The binder covered a surface of the flavin reductase RutF (an NADH-FMN oxidoreductase of the DIM6/NTAB family, from Pseudomonadota) where strands bearing aromatic and small side chains met an arginine-bearing helix, a helix of mixed charge and several loops.

Target sequence: MTETFTPGAGRERALRTAFGSFATGVTVVTCRDEKGPLGFTANSFTSVSLDPPLLLWCPAITSPRHDPYVAAHRFSVHVLEADQSDLSERFAIDARDFQGVEWSEGPEGVPQLSRCLTRFDCRHFAAHGAGDHTIVLGLVEQVTHTPGVPLVFALGAYGRFDTNI

Starting binder, a 116-residue nanobody: QVQLQESGGGLVQAGGSLRLSCAASGNGDDFPAAGWYRQAPGKEREFVAGIGRSKTRYADSVKGRFTISRDNAKNTVYLQMNSLKPEDTAVYYCAAAEDPFDFDYWGQGTQVTVSS

The two are predicted to dock like this:
């Protein structure tokens, strides 16, 4: 059944469901603050520009992680592989849960996770307020890419990309 | 709309116990992740405990003393706090994630005060 509605009070979940029909990848964004490594699971990633090479992602203002990420001079965006839903859940639960995760230090100590489909190593480019989120743009300084199948999120569920249409 | 309501806070002597409850209403569905944060006066809100579909996590300062659990039939998350110390005094906030990425919903908080 087709549903038409105006966004607003009492319709927040309906709007979230409608947004979720757009399939995305899943990322873990890492940075470092004065307390140490941070991870942030996000599916708001979008490529923005090739010249200069820009991407964006959008932390919620209400997240305890928001301010460290907006202030961070550098961060790394990790596009997850299909079998990494546990890593996605790890940082969704606890931003500082790096125990048992294989990673190395990148520039300025930003964590670089050892396994992902693609890693974009970024410098902060700009941040713009956008309702209850902040759009963070990153200038991509380095890309590490490994062949594989991306982790997908759509319709409230994890999935994987299947090329057989 | 989804609402989170904490209960079970109060005044307790050091060494005592409290159990916090967080009831979700409005939507009623199982959340992939839920957690507890706390904020002491003059400090930033800090992570206390989190629970996913199969995994639990605790801040080092509470590990071994606090236990997070959930009852999906009641759509309720609990924090059992044992061996309480004065430094556990804070407003405790429940959080829940509808998608497994970031906490989307926050409660209003419940005060826990631990006297020495």
């Amino acid at each position: 059944m087709t549903e038409t509605f105006t966004p607003g009070a009492g319709r927040e979940r309906a709007l979230r469901t409608a947004f979720g029909s757009f399939a995305t990848g899943v990322t873990v964004v890492t940075c470092r603050d004065e307390k140490g490594p941070l991870g942030f699971t996000a599916n708001s990633f979008t490529s923005v520009s090739l010249d200069p090479p820009l991407l964006l992602w959008c932390p919620a203002i209400t997240s305890p992680r928001h301010d460290p990420y907006v202030a961070a001079h550098r961060f790394s965006v990790h596009v997850l592989e299909a079998d990494q839903s546990d890593l996605s859940e790890r940082f969704a639960i606890d931003a500082r849960d790096f125990q048992g995760v294989e990673w190395s230090e990148g520039p300025e100590g930003v964590p670089q996770l050892s396994r992902c489909l693609t890693r974009f190593d970024c410098r902060h480019f700009a941040a713009h307020g956008a309702g209850d989120h902040t759009i963070v743009l990153g200038l991509v300084e380095q890309v590490t890419h490994t062949p594989g199948v991306p982790l997908v999120f759509a319709l409230g569920a994890y999935g994987r990309f299947d090329t057989n249409i | 709309q989804v609402q989170l309501q904490e209960s079970g806070g109060g005044l307790v002597q050091a060494g005592g116990s409290l159990r916090l409850s967080c009831a979700a209403s409005g939507n009623g569905d199982d959340f992939p992740a839920a957690g507890w944060y706390r904020q002491a006066p003059g400090k930033e809100r800090e992570f206390v405990a989190g629970i996913g579909r199969s995994k639990t996590r605790y801040a080092d300062s509470v590990k071994g003393r606090f236990t997070i659990s959930r009852d999906n039939a009641k759509n309720t998350v609990y924090l059992q706090m044992n061996s309480l110390k004065p430094e556990d005094t804070a407003v405790y906030y429940c959080a829940a994630a509808e998608d497994p990425f970031d906490f989307d919903y926050w409660g209003q908080g419940t005060q826990v005060t631990v006297s020495s």

Residues are numbered sequentially along each chain, not by an antibody convention. All structures and binding outcomes were computed; none was measured.

In the starting model, the binder's CDR3 loop placed P100 and F101 against the target's strands around F153, while its acidic E98, D99, D102 and D104 paired with target arginines R13, R16 and R65. CDR2 lay along the target from E89 to D97, and framework residues Y37 and W106 rested on target P64.

In trial 1, engineering P100->T into the starting design made it a looser predicted partner for the target. The CDR3 proline had rested against target F153 and Y158, whereas threonine only grazed target R16. The neighboring binder residue D99 also lost its salt bridge to R16 and its contact with F153. A small polar side chain was probably a poor substitute for the proline ring on this aromatic patch.

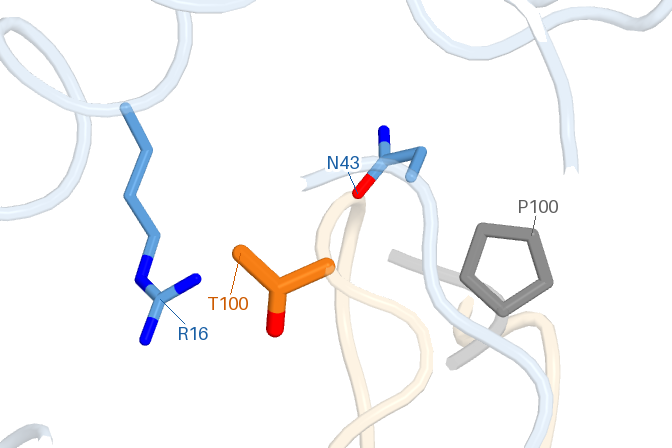
P100->T near target R16 and N43, with the old binder laid onto the new pose; in close-ups, the old side chain is gray, the new one orange and target residues blue. Only one of the repeated predictions is pictured each time, with dashes for its possible hydrogen bonds; the description keeps to bonds found in a majority of the models.

In trial 2, P32->L left the nanobody a weaker binder by prediction. This CDR1 proline had made only marginal contact with target E89, and leucine found no lasting contact at all. The larger side chain thus added no interface of its own, although the contacts did not explain the decline.

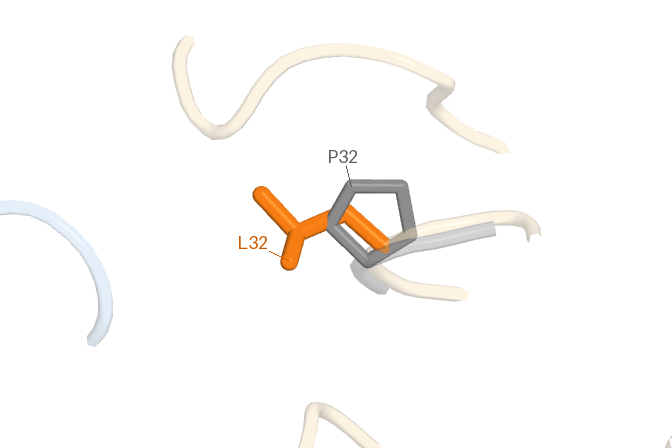
P32->L, with no target residue near enough to be drawn.

In trial 3, K55->R, when placed in the running best (still the starting design), shifted predicted binding favorably and was kept. The CDR2 lysine had sat close to the like charge of target R90. Arginine remained near that charge, but it also lay against target R90 and I93 and formed a salt bridge with target D97. Its longer reach and flat guanidinium group plausibly supplied enough attraction to offset the repulsion.

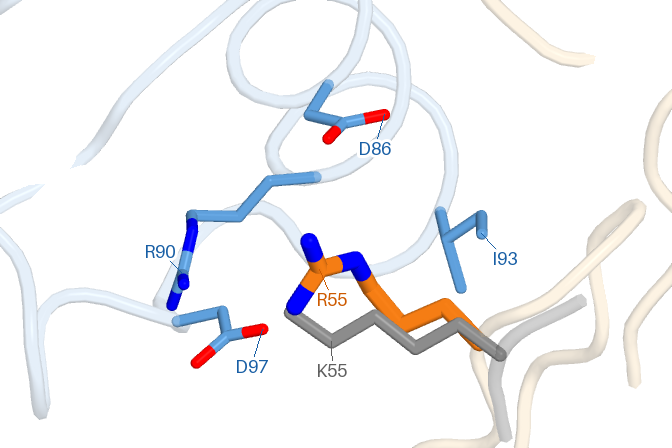
K55->R among target D86, R90, I93 and D97.

Trial 4 tested G50->F; predicted affinity decreased sharply relative to the running best. In CDR2, phenylalanine pressed against target I93, which glycine had only brushed, but the binder shifted on the target. Framework Y37 left target P64 and hydrogen-bonded to the I93 backbone instead. The original pose probably had no room for the ring, and new salt bridges from binder E44 to target K35 and R96 did not compensate.

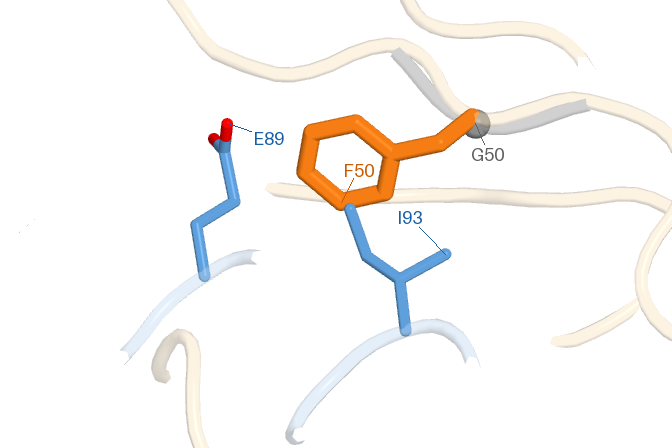
G50->F beside target E89 and I93, with the old binder superimposed on the new pose.

In trial 5, the A33->L swap helped predicted binding and was carried forward. The CDR1 alanine had scarcely reached target I93, whereas leucine settled against both A92 and I93, apparently filling space over a nonpolar part of that helix. Elsewhere, binder S54 gained a hydrogen bond to target E89, and binder V2 and G26 lost their contacts with target R13.

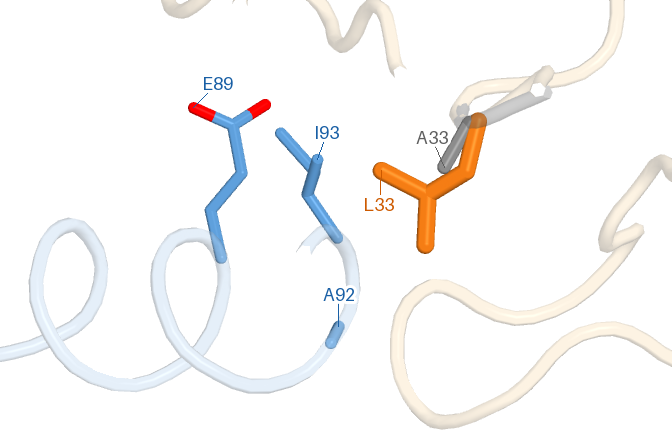
A33->L facing target E89, A92 and I93.

In trial 6, with F103->Y + D104->E engineered into CDR3, the target was predicted to find the binder a tighter partner, and both swaps were kept. Phenylalanine had only skimmed target A92 and I93. Tyrosine lay against I93 and hydrogen-bonded to its backbone, as its added hydroxyl would allow. Glutamate preserved the salt bridge that aspartate had made with target R16, and binder F101 gained contact with target Y158. The tyrosine offered a plausible explanation, but the trial did not separate the two contributions.

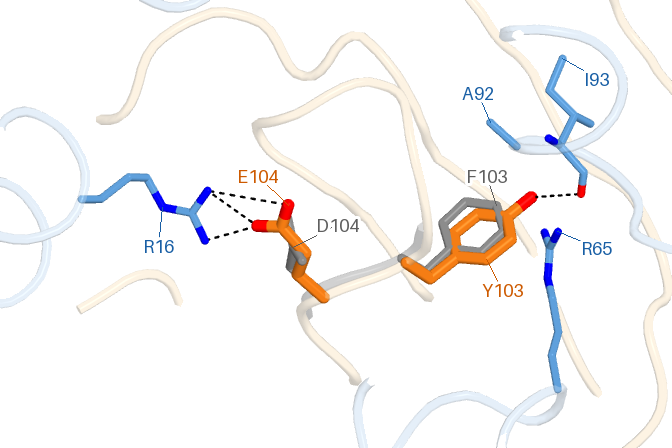
F103->Y + D104->E with target R16, R65, A92 and I93.

In trial 7, D29->F + R57->K left an about equally good binder in the prediction, so the running best was unchanged. In CDR1, phenylalanine leaned on target R13, where aspartate had held no steady contact. In CDR2, arginine had touched target I93 and formed salt bridges with D94 and D97; lysine touched both aspartates but paired only with D94. A gain may have canceled a loss, or neither swap may have mattered much.

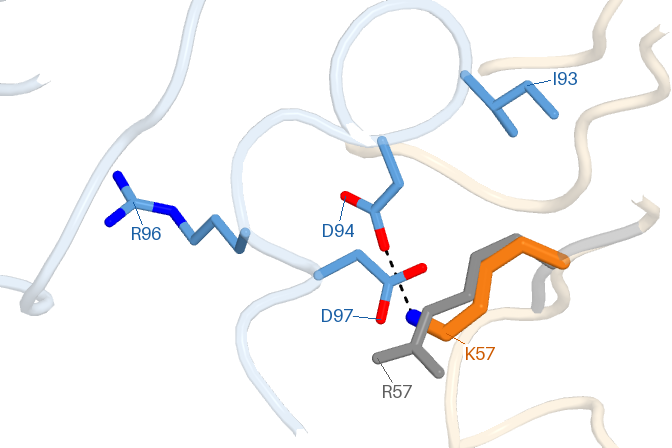
R57->K near target I93, D94, R96 and D97.

In trial 8, E98->D, when placed in the running best, left predicted binding about where it was and was not adopted. The shorter CDR3 side chain retained the salt bridges to target R13 and R16, suggesting that charge mattered more here than reach. Binder D99 lost its salt bridge to R16, while binder E104 gained close contact with that arginine.

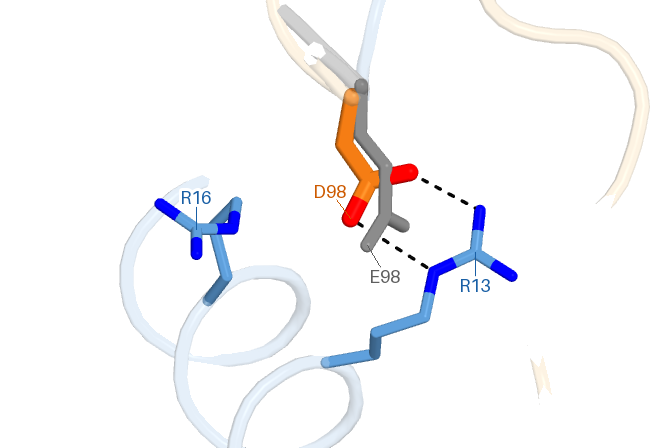
E98->D with target R13 and R16.

Trial 9 tested D99->P + Y103->E; computed affinity fell far below that of the running best. Proline touched target A92 in place of aspartate's salt bridge to target R16 and contact with F153. Glutamate gave up tyrosine's hold on target I93 and turned to target R16 and H133, forming a salt bridge and a hydrogen bond but approaching the like charge of target D132. The salt bridge from binder R55 to target D97 also disappeared. Either CDR3 swap, or both, could have driven this rearrangement.

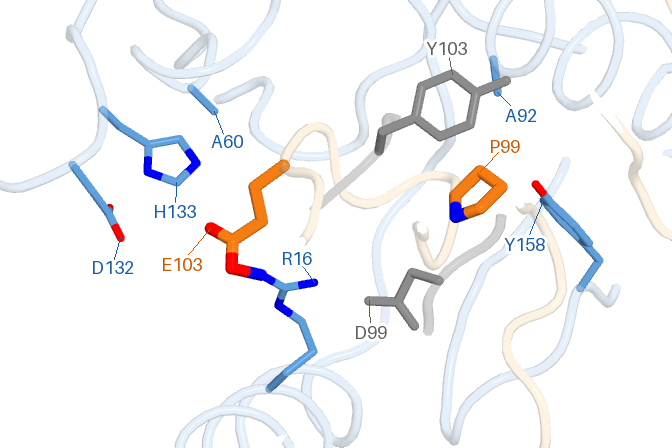
D99->P + Y103->E with target R16, A92, D132, H133 and Y158, the old binder overlaid on the new pose.

In trial 10, the Y105->K swap hurt predicted binding. The CDR3 tyrosine had hydrogen-bonded to target R16, and lysine instead formed a salt bridge with target E12. A positive charge may have been unwelcome beside a helix that also carried R13 and R16, so a new ion pair was not necessarily a good trade.

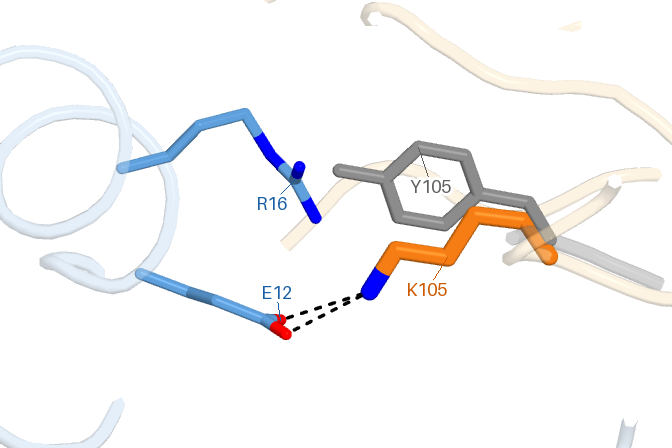
Y105->K beside target E12 and R16.

In trial 11, building P100->V into the binder gave the target a looser partner in the model. Valine kept the proline's contacts with target F153 and Y158, yet binder D99 lost its contact with F153, as it had with threonine. Nonpolar contact alone therefore seemed insufficient. Both replacements were beta-branched and lacked the backbone constraint of proline, which may have held CDR3 in a suitable shape.

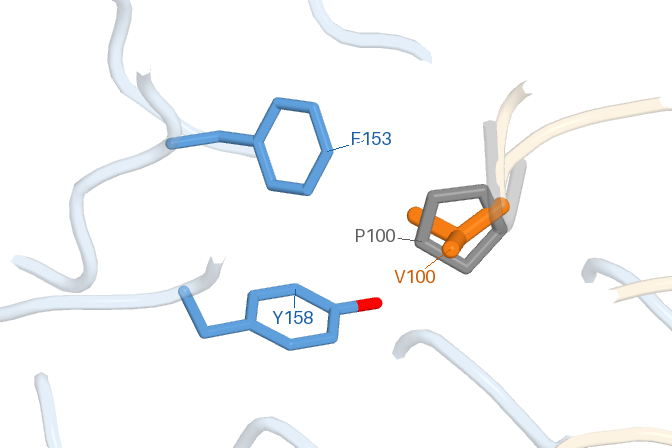
P100->V against target F153 and Y158.

In trial 12, F101->H + E104->F left a binder predicted to be weaker. F101 had nestled among target V26, T41, N43, F153 and Y158, of which the smaller, more polar histidine retained only N43 and F153. At binder position 104, phenylalanine exchanged the salt bridge to target R16 for contacts with target S63 and P64 and a backbone hydrogen bond to T62. The pose shifted, and binder E98 and D99 lost salt bridges to target R13 and R16, respectively. Both poorer nonpolar contact and lost charge pairing may have contributed.

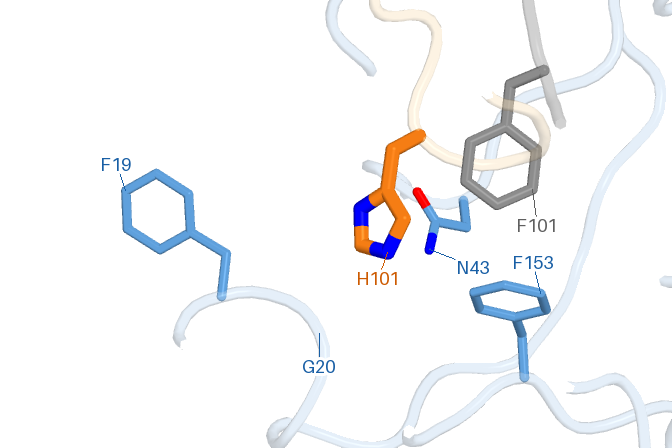
F101->H with target F19, G20, N43 and F153, the old binder superimposed on the new pose.

In trial 13, R53->G + R57->K, when placed in the running best, left modeled binding essentially unchanged, and neither CDR2 swap was retained. Binder position 53 hydrogen-bonded to target E89 through its backbone, which glycine could also do. Lysine again lacked the arginine's contact with target I93, but this time paired with both D94 and D97. Binder R55 also gained contacts with E89, which may have masked small losses.

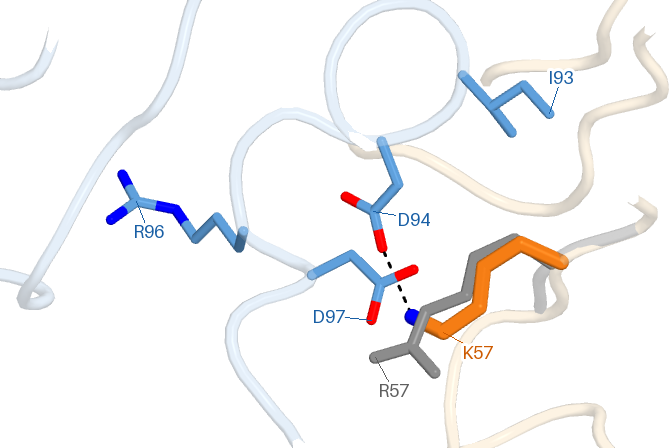
R57->K alongside target I93, D94, R96 and D97.

Trial 14 tested G52->E; predicted affinity decreased relative to the running best. The CDR2 glycine had lightly touched target E89 and I93. Glutamate pressed on both, bringing its negative charge close to that of E89. Binder R53 gained a salt bridge to E89, but the hydrogen bonds from binder R53 and S54 to that residue were lost. Repulsion and added bulk probably disturbed the close approach of the loop.

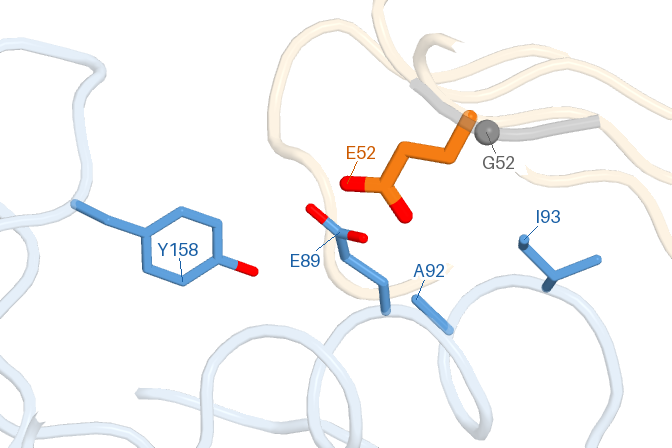
G52->E near target E89, A92, I93 and Y158.

In trial 15, the Y103->D swap hurt predicted binding severely. Tyrosine's contact with target I93 and its hydrogen bond to that residue's backbone gave way to a backbone hydrogen bond to target R16. Binder L33 also lost target A92, and framework F47 lost I93. This single swap suggested that the aromatic residue supported a wider nonpolar cluster that a short acid could not, consistent with the result for glutamate in trial 9.

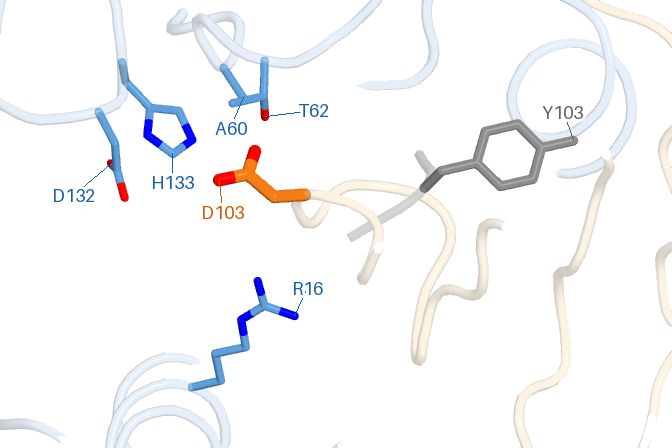
Y103->D with target R16, A60, T62, D132 and H133, the old binder overlaid on the new pose.

In trial 16, with S54->N engineered into the binder, the target was predicted to find it much the same partner, and serine was retained. Asparagine preserved the CDR2 backbone hydrogen bond to target E89 but lost the one made by the serine side chain, which therefore appeared to contribute little.

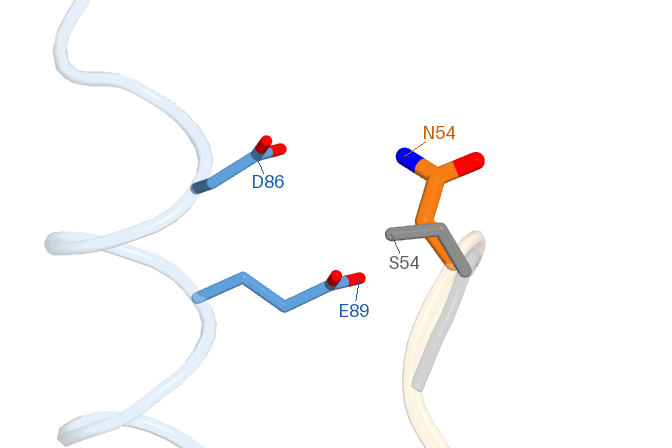
S54->N near target D86 and E89.

The best design overall was the one reached in trial 6, carrying A33->L + K55->R + F103->Y + D104->E. It was predicted to bind far better than the starting design, and its interface was modeled with confidence.

Final binder: QVQLQESGGGLVQAGGSLRLSCAASGNGDDFPLAGWYRQAPGKEREFVAGIGRSRTRYADSVKGRFTISRDNAKNTVYLQMNSLKPEDTAVYYCAAAEDPFDYEYWGQGTQVTVSS

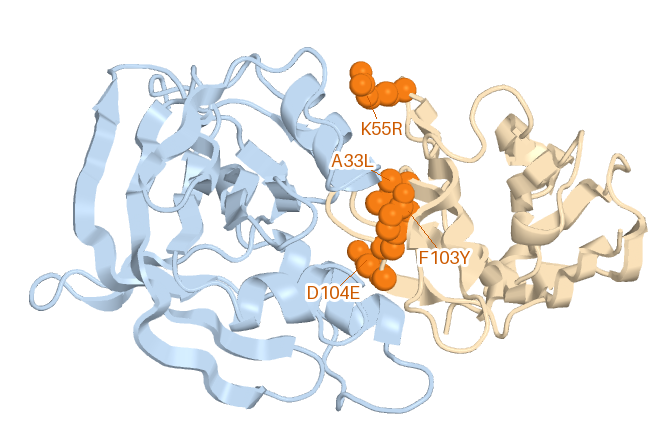
The whole final complex, with the target pale blue, the binder pale orange and the side chains that differ from the start shown as orange spheres.

Taken together, the predictions favored a binder that enclosed target I93 and its neighbors, using leucine at binder position 33, tyrosine at 103 and an arginine at 55 that also reached target D97. Against target F153 and Y158, they favored proline at binder position 100, accompanied by phenylalanine at 101, although the latter was changed only as part of a pair. Acidic side chains at binder positions 98, 99 and 104, together with Y105, engaged target R16, and either acid served at 98. A positive residue at binder position 57 met target D94 and D97, with lysine tolerated in paired swaps, while positions 53 and 54 seemed to need mainly their backbones to hold target E89. Binder Y37, F47, D102 and W106 also lay in the interface but were never varied.

The predictions disfavored an acid at binder position 103 and a bulky ring at 50 most strongly, followed by glutamate at 52, threonine or valine at 100, lysine at 105 and leucine at 32. Larger side chains were favored where they extended contact around target I93 without displacing the binder or bringing a negative charge against target E89.